The binder covers a largely helical surface of its target, a tyrosine-specific protein phosphatase domain-containing protein from Alphaproteobacteria. Small alanines and larger hydrophobic side chains line this surface, with charged residues among them. The binder is a nanobody (VHH), and both chains are numbered sequentially, without an antibody numbering scheme.

Target sequence: MTTLWERVLKLDAVHNFRDYGGWRAADGARVATGRLFRSAHHAHATEGDVERIGRLGILTVTDLRHPEEQREEPSAWIGKLAFGVIEEPEEDQGVKGEAPHIAAFRNSDFSPQSMRAFMITHYGEMPYDPRHVAMFRRYFDALASQDGGILIHCAAGKDRTGILAALTHHVLGVHSDDALEDYLLSNEAGNIAKRLPRLRRNMEKRYNRVIAEEAMHALLTVEEAYIARCWAALGEKSGSVDAYLTDMLGVDEGKRRLIREKLLS

Starting binder sequence: QVQLQESGGGLVQAGGSLRLSCAASGNTSSINYMGWYRQAPGKEREFVAGIYGDVPFYADSVKGRFTISRDNAKNTVYLQMNSLKPEDTAVYYCAAFRVLKDYLYWGQGTQVTVSS

The two are predicted to dock like this:
Amino acid sequence: MTTLWERVLKLDAVHNFRDYGGWRAADGARVATGRLFRSAHHAHATEGDVERIGRLGILTVTDLRHPEEQREEPSAWIGKLAFGVIEEPEEDQGVKGEAPHIAAFRNSDFSPQSMRAFMITHYGEMPYDPRHVAMFRRYFDALASQDGGILIHCAAGKDRTGILAALTHHVLGVHSDDALEDYLLSNEAGNIAKRLPRLRRNMEKRYNRVIAEEAMHALLTVEEAYIARCWAALGEKSGSVDAYLTDMLGVDEGKRRLIREKLLS
Amino acid sequence: QVQLQESGGGLVQAGGSLRLSCAASGNTSSINYMGWYRQAPGKEREFVAGIYGDVPFYADSVKGRFTISRDNAKNTVYLQMNSLKPEDTAVYYCAAFRVLKDYLYWGQGTQVTVSS
Repeated sequence: MTTLWERVLKLDAVHNFRDYGGWRAADGARVATGRLFRSAHHAHATEGDVERIGRLGILTVTDLRHPEEQREEPSAWIGKLAFGVIEEPEEDQGVKGEAPHIAAFRNSDFSPQSMRAFMITHYGEMPYDPRHVAMFRRYFDALASQDGGILIHCAAGKDRTGILAALTHHVLGVHSDDALEDYLLSNEAGNIAKRLPRLRRNMEKRYNRVIAEEAMHALLTVEEAYIARCWAALGEKSGSVDAYLTDMLGVDEGKRRLIREKLLS
Repeated sequence: QVQLQESGGGLVQAGGSLRLSCAASGNTSSINYMGWYRQAPGKEREFVAGIYGDVPFYADSVKGRFTISRDNAKNTVYLQMNSLKPEDTAVYYCAAFRVLKDYLYWGQGTQVTVSS
């Protein structure tokens, strides 16, 4: 069995970059490696990082970030690597100029408890946000139709990306304990200690507040309870994960079978 | 298979308290999340509170008034509801599943009525 550390590609300035294939699936099958990549954003990717990413056989990048995030931190590979790009459609733009989590933080006391409460609420909402639904639909269409690699990312590669990776694992028949293990790897692969001081300063400046290190740490980690809240929302609103995939994402049994044929060996 | 049995519902005046219980029986090792949901007449079912292991989380509308807790020895979760409002009137449902698993178990519901 591949160890968790062997999945991580140690890039210079792109954090949380890893292969989310290679897990065992149902009926003795295994998810292909070299096909499913996830990461944090690429705004600070070095020339060496861009070269390494360019060698992975990736055809399509799914950028799950809000347009404000994309404008503030554009990916360094633009103009250097040729990818198909899945990103938020123009007509589905949300509140003008601002990502929803930024608006929510204006009224926060920035305690660790408030950060965890925000994360719980957010995970219950993310799979039904029309922006995410639109991008998730296109992502699964790409998985069903292409033979090369795909890369999914958001800002930190842990939350929006983690949900999509877990949905992909579900479609592929990866055991729930293994899918959870891959989700939690963001706490080790996310390079939190190195990133925390700069992110803390940026948030303190943006919100004109003093923010404790413990609150920043709570915001930068993932917990089992977060993805559990997401799964609860899928059951509550759609009846099952398969119903969510079919009814919200257009990933019916036929499409799930095509995806398994392309990615299981 | 898991069966969930709610109890503790009833009629209470605004400002009062109730404690709901949900006992899980059957193959309880197959679940690690339990939660409370509610549905008022003419409304969609909404999340109230959940607990994963010993980590609780709450909907904003009940935060500070409701407390979820778990007795692992009895496979039972509790919802302590304080400072009840007429808006809290609903059928309260217990639900359970194993995280990232496609199983979801529901109880039959228990009515909570808060009179003004």

All structures and outcomes described here are computational predictions, and none has been checked by experiment.

At the start, the binder's CDR2 lies against target Ile120 and the helix running from Glu224 to Arg229. CDR3 covers target Ile227 to Ala232 and reaches Ser176 to Leu180 and Val241, while framework residues meet target Arg229 and Glu236. Each design is made from, and compared with, the best one so far, called the reference, which is initially the starting binder.

Binding with V99T is predicted to worsen sharply. In the reference, Val99 of CDR3 rests against target Ile227 and Ala228; with threonine, the binder has no reliable placement. The two side chains are similar in shape, so the likely cost is a hydroxyl placed against a nonpolar surface.

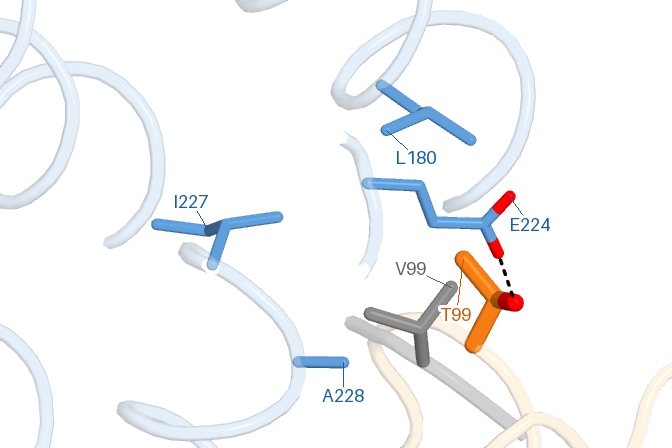
V99T with target Leu180, Glu224, Ile227 and Ala228, the old side chain in gray, the new one in orange and target residues in blue. These views use one predicted model apiece and draw its polar contacts as dashes; the description keeps to bonds found in a majority of the models.

With L100S, the modelled binder holds the target far less firmly. Leu100 of CDR3 sits among target Ser176, Ala179, Leu180, Ile227 and Trp231, a mostly hydrophobic pocket. The serine variant cannot be positioned with confidence, plausibly because serine is both too short and too polar to fill this space.

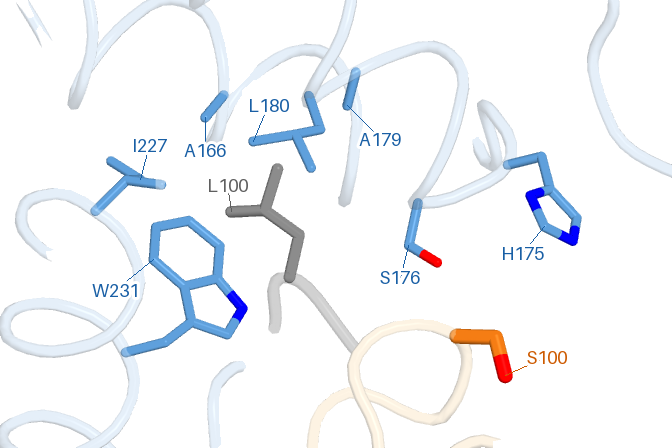
L100S, laid onto the reference pose, with target Ser176, Ala179, Leu180, Ile227 and Trp231.

With L100A, the predicted affinity for the target falls steeply, and the binding mode is again uncertain. Alanine brings no polar group into the pocket, which suggests that losing leucine's bulk against target Leu180, Ile227 and Trp231 is damaging in itself.

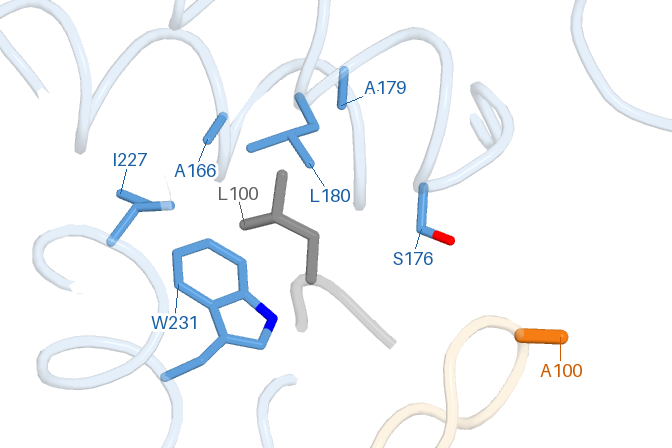
L100A, laid onto the reference pose, with target Ala179, Leu180, Ile227 and Trp231.

If the binder acquires D102R, the complex is expected to be much less stable. Asp102 of CDR3 contacts target His170 and hydrogen-bonds to the backbone of Val241, though it lies near the like charge of target Asp242. Arginine would remove that repulsion, yet no dependable complex emerges. A short hydrogen-bond acceptor may matter more here than complementary charge.

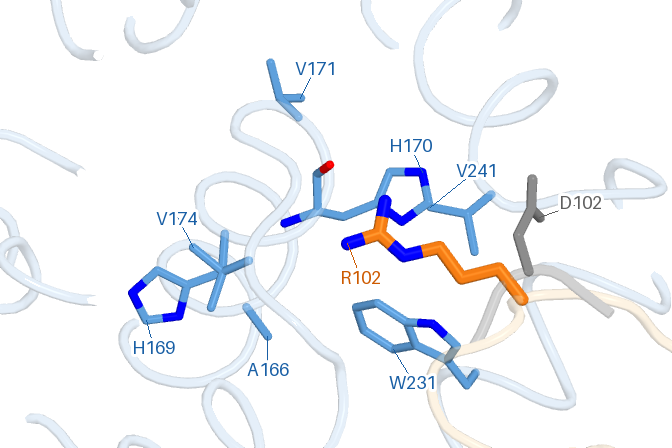
D102R, laid onto the reference pose, with target His169, His170, Trp231 and Val241.

Taken on its own, L100D appears in the model to strongly disfavor binding, leaving the binder without a settled position. Aspartate is branched like leucine, but burying its charge beside target Leu180, Ile227 and Trp231 would mean giving up water with little in return.

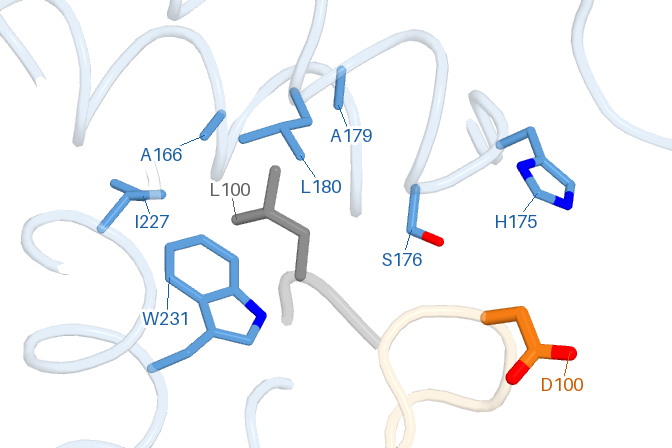
L100D, laid onto the reference pose, with target Ser176, Leu180, Ile227 and Trp231.

The predicted outcome for F97Y, compared with the reference, is a large loss. Phe97 of CDR3 lies against target Trp231 and Ala232, whereas the tyrosine variant yields no trustworthy contacts. Only a hydroxyl is added, so the site may lack either room or a polar partner for it.

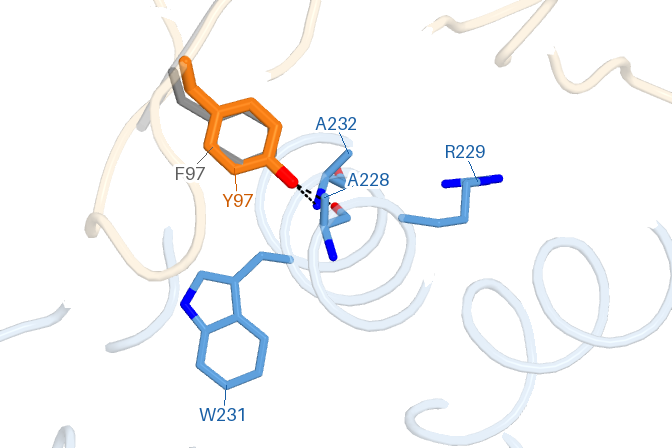
F97Y with target Ala228, Arg229, Trp231 and Ala232.

Binding with Y33F/Y52F/F57R/L104F is predicted to deteriorate greatly, and the arrangement of the complex becomes unclear. In the reference, Tyr33 of CDR1 touches target Ala232, and Leu104 of CDR3 touches target Gly235. In CDR2, phenylalanine removes the hydroxyl with which Tyr52 bonds to target Glu224, and arginine puts a positive charge where Phe57 meets target Ile120, Ala225 and the positive Arg229. Either could hurt, but their effects cannot be separated.

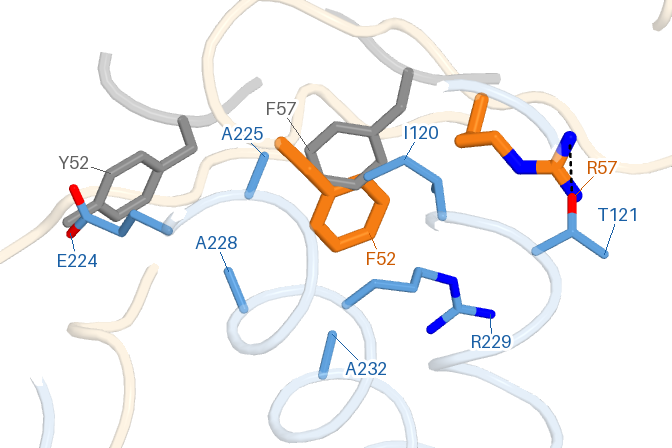
Y52F and F57R with target Ile120, Glu224, Ala225, Ala228 and Arg229.

With Y33E/F57G/L100F/D102L, the binder is expected to grip the target much more weakly, and it finds no convincing orientation. These replacements put a charge near target Ala232, remove the ring that covers target Ile120, enlarge the pocket residue and eliminate the side-chain hydrogen bond to target Val241. The loss cannot be assigned to any one of them.

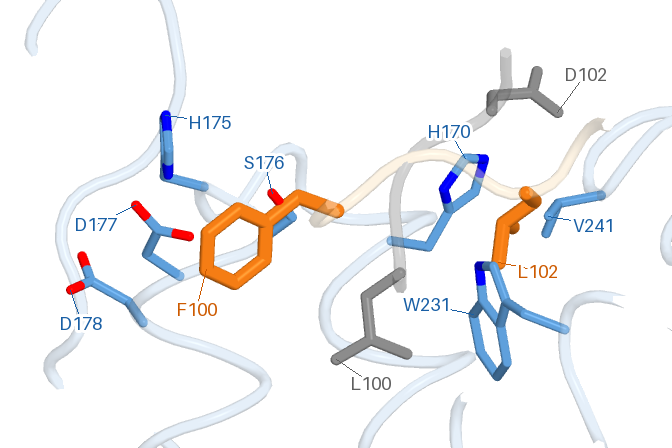
L100F and D102L, laid onto the reference pose, with target His170, Ser176, Trp231 and Val241.

With F97R/R98G/L100R/L104R, the computed affinity drops heavily, and no clear interface forms. Arginines replace hydrophobic CDR3 residues facing target Trp231, Ala232 and Gly235, while glycine removes the salt bridge from binder Arg98 to target Asp177. So much charge probably suits this mainly nonpolar surface poorly.

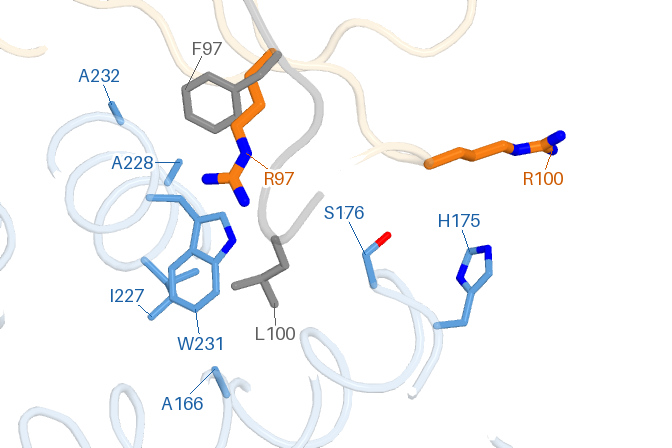
L100R and F97R, laid onto the reference pose, with target Ser176, Ile227, Trp231 and Ala232.

Should the binder acquire F57Y/V99G, the complex is predicted to be less stable. Tyr57 keeps target Ile120 and Arg229 and trades Ala225 for Thr121, while Gly99 only grazes target Glu224 and Ala228. The binder shifts: its Asn32 takes over from Tyr52 in hydrogen-bonding to target Glu224, and its Tyr37 bonds to Glu236, but its Tyr33 and Phe47 lose contacts. Removing valine's nonpolar bulk may contribute, although this pair costs less than threonine alone at position 99. The starting binder remains the reference.

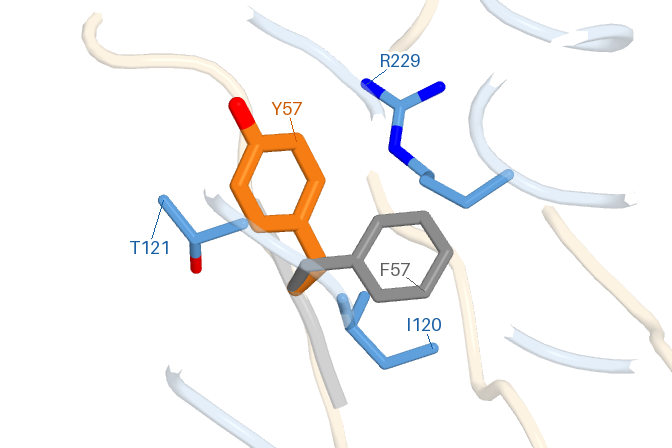
F57Y, with the old binder laid onto the new pose, beside target Ile120, Thr121 and Arg229.

Taken together, T28I/Y52W/V55I/F97L appear in the model to strongly favor binding. The binder moves, and Trp52 gives up tyrosine's hydrogen bond to target Glu224 to span Ile120, Ala228, Arg229 and Ala232. Ile55 leaves target Ala225 for the helix bearing Gln113, Arg116, Ala117 and Ile120. Leu97 contacts target Ala228 and Ala232, and CDR1 position 28 makes no lasting contact before or after. Binder Asn32 settles against target Glu224, Ala225 and Ala228, while binder Tyr33, Tyr37 and Phe47 lose contacts. Broader hydrophobic coverage by CDR2 is a plausible explanation, though no replacement is isolated. This design becomes the reference.

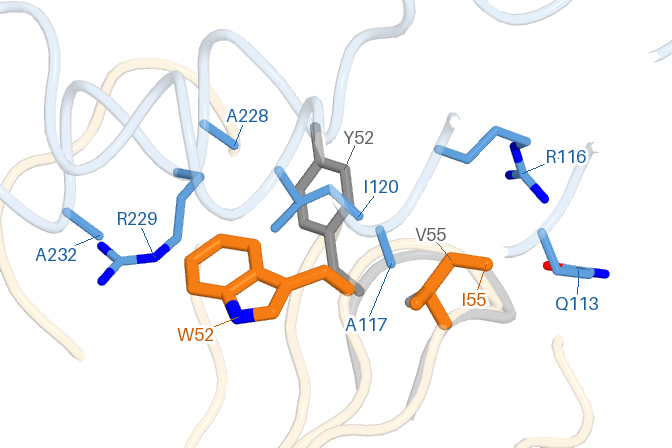
Y52W and V55I, with the old binder laid onto the new pose, beside target Gln113, Arg116, Ala117, Ile120, Ala228, Arg229 and Ala232.

For G53R/F57Y/K101M/D102N, the predicted result against this reference is a large loss. In CDR2, Arg53 forms a salt bridge with target Glu224 where glycine only brushed Ala225, and Tyr57 keeps target Ile120 but loses Ala117. In CDR3, Met101 is as marginal as the lysine was, and Asn102 hydrogen-bonds to target Asp242 as well as Val241. The binder also shifts, separating its Trp52 from target Ala232, its Ile55 from Ala117 and its Asn32 from Ala225. The new polar bonds, and contacts regained by binder Tyr33 and Tyr37, apparently do not compensate.

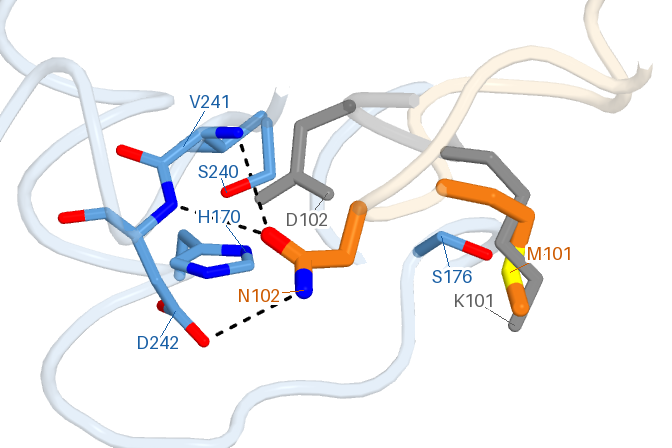
D102N and K101M, with the old binder laid onto the new pose, beside target His170, Ser176, Ser240, Val241 and Asp242.

Binding with D102L is expected to worsen markedly. Asp102 now lies against target Ser240 and Val241 and still bonds to the Val241 backbone. Leucine's side chain cannot make that bond, and the binder's placement becomes unreliable. Together with the arginine result, this suggests that the target loop needs a compact polar partner.

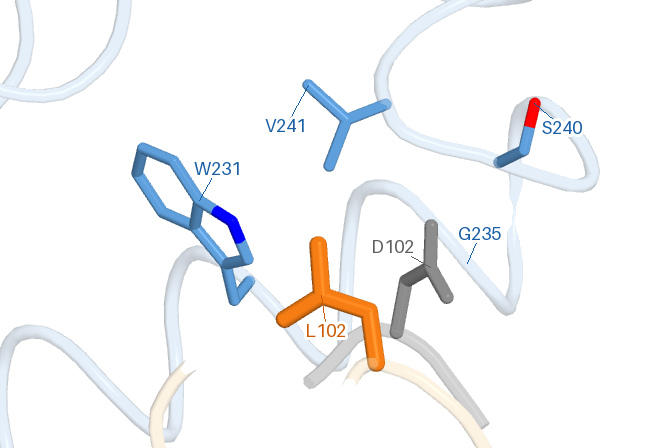
D102L, laid onto the reference pose, with target Trp231, Gly235, Ser240 and Val241.

With W52Y/F57Y/V99G/L100F, the modelled hold on the target is far weaker. Tyr52 hydrogen-bonds to target Arg229 but lacks tryptophan's contacts with Ala228 and Ala232, and Tyr57 exchanges target Ala117 for Thr121. Gly99 loses valine's contacts with target Leu180, Glu224 and Ala228. Phe100 touches the same pocket residues as leucine, so its contacts do not explain the loss. As the binder shifts, its Asn32 and Ile55 also lose contacts, and new ones with target Glu236 seem a poor substitute.

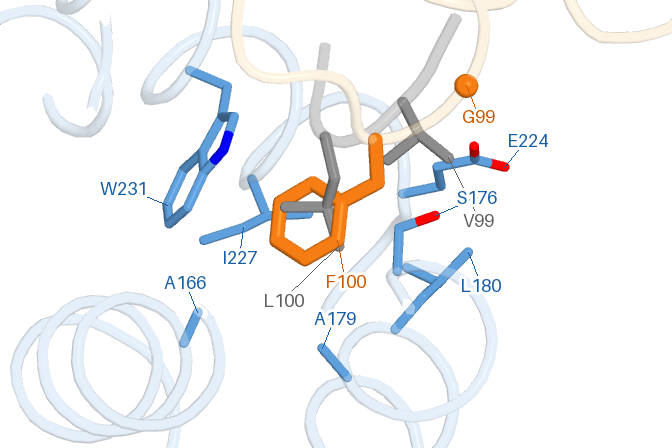
L100F and V99G with target Ser176, Ala179, Leu180, Glu224, Ile227 and Trp231.

With G53S/L97I, the predicted affinity rises. Ser53 hydrogen-bonds to target Arg116, where glycine offered only a faint contact with Ala225. Ile97 stays on target Ala232 but no longer reaches Ala228. The new bond may help, as may the different branching of isoleucine, but neither is tried alone. Both are carried into the new reference.

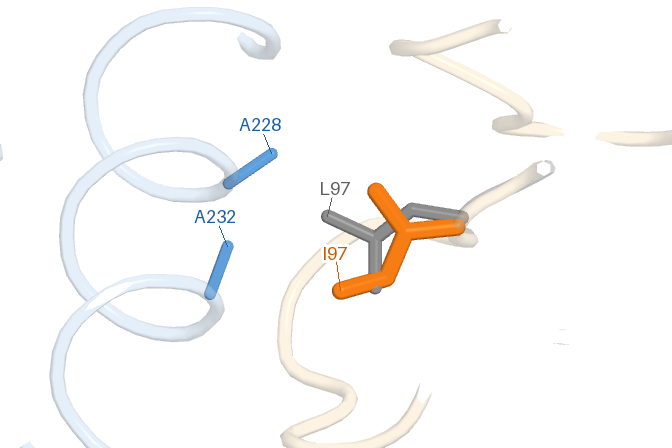
L97I with target Ala228 and Ala232.

Assuming the binder acquires N32I, the complex is computed to be more stable. Asn32 of CDR1 hydrogen-bonds to target Glu224 and lies against Glu224, Ala225 and Ala228; isoleucine covers the same residues without the bond. The bond from binder Ser53 to target Arg116 also disappears, as do the contacts of binder Val99 with Ala228 and Leu100 with Ala179. A nonpolar side chain probably suits the paired alanines well enough to outweigh these losses. This design becomes the reference.

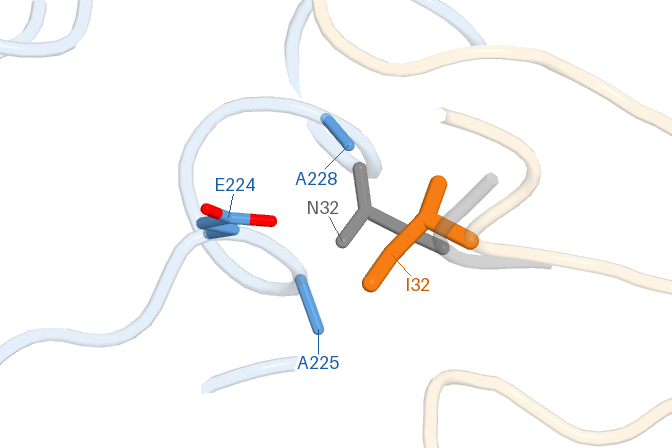
N32I with target Glu224, Ala225 and Ala228.

By itself, L100Q appears in the model to disfavor binding. Glutamine retains target Ser176 and Trp231 but loses leucine's contacts with Leu180 and Ile227, consistent with a polar amide fitting a hydrophobic pocket poorly. The loss is milder than with serine, alanine or aspartate, though those were placed in the starting binder. Leucine is kept.

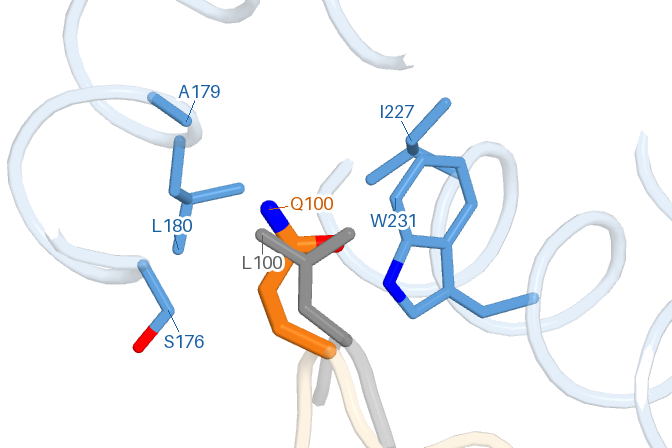
L100Q with target Ser176, Ala179, Leu180, Ile227 and Trp231.

The best design overall carries T28I/N32I/Y52W/G53S/V55I/F97I. It is predicted to bind far better than the starting binder, through a confidently modelled interface.

Final binder sequence: QVQLQESGGGLVQAGGSLRLSCAASGNISSIIYMGWYRQAPGKEREFVAGIWSDIPFYADSVKGRFTISRDNAKNTVYLQMNSLKPEDTAVYYCAAIRVLKDYLYWGQGTQVTVSS

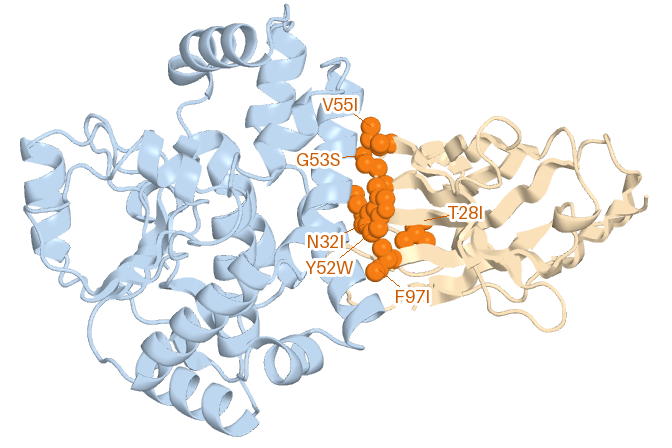
The whole final complex, with the target in pale blue, the binder in pale orange and side chains that differ from the start as orange spheres.

For this target, the predictions favor hydrophobic coverage of the helices, with a few polar contacts alongside. In CDR3, they favor leucine at position 100 in the pocket formed by target Ser176, Leu180, Ile227 and Trp231, valine at 99 against target Leu180, and aspartate at 102 for the Val241 backbone. Isoleucine at binder position 32 suits target Ala225 and Ala228. The best design also has Ile97 on target Ala232, Trp52 spanning target Ile120 and the Ala228 to Ala232 helix, and Ile55 and Phe57 over target Ala117 and Ile120, although these preferences rest on combined replacements. Binder Asp54, never varied, forms a salt bridge with target Arg116.

The predictions argue against small, polar or charged residues at binder position 100, threonine at 99, tyrosine at 97, and arginine or leucine at 102. Every design that replaces Phe57 also fares worse, though always with other changes present. Added hydrogen bonds and salt bridges are not dependable gains here, particularly when the binder shifts and gives up its close fit to the target's alanines.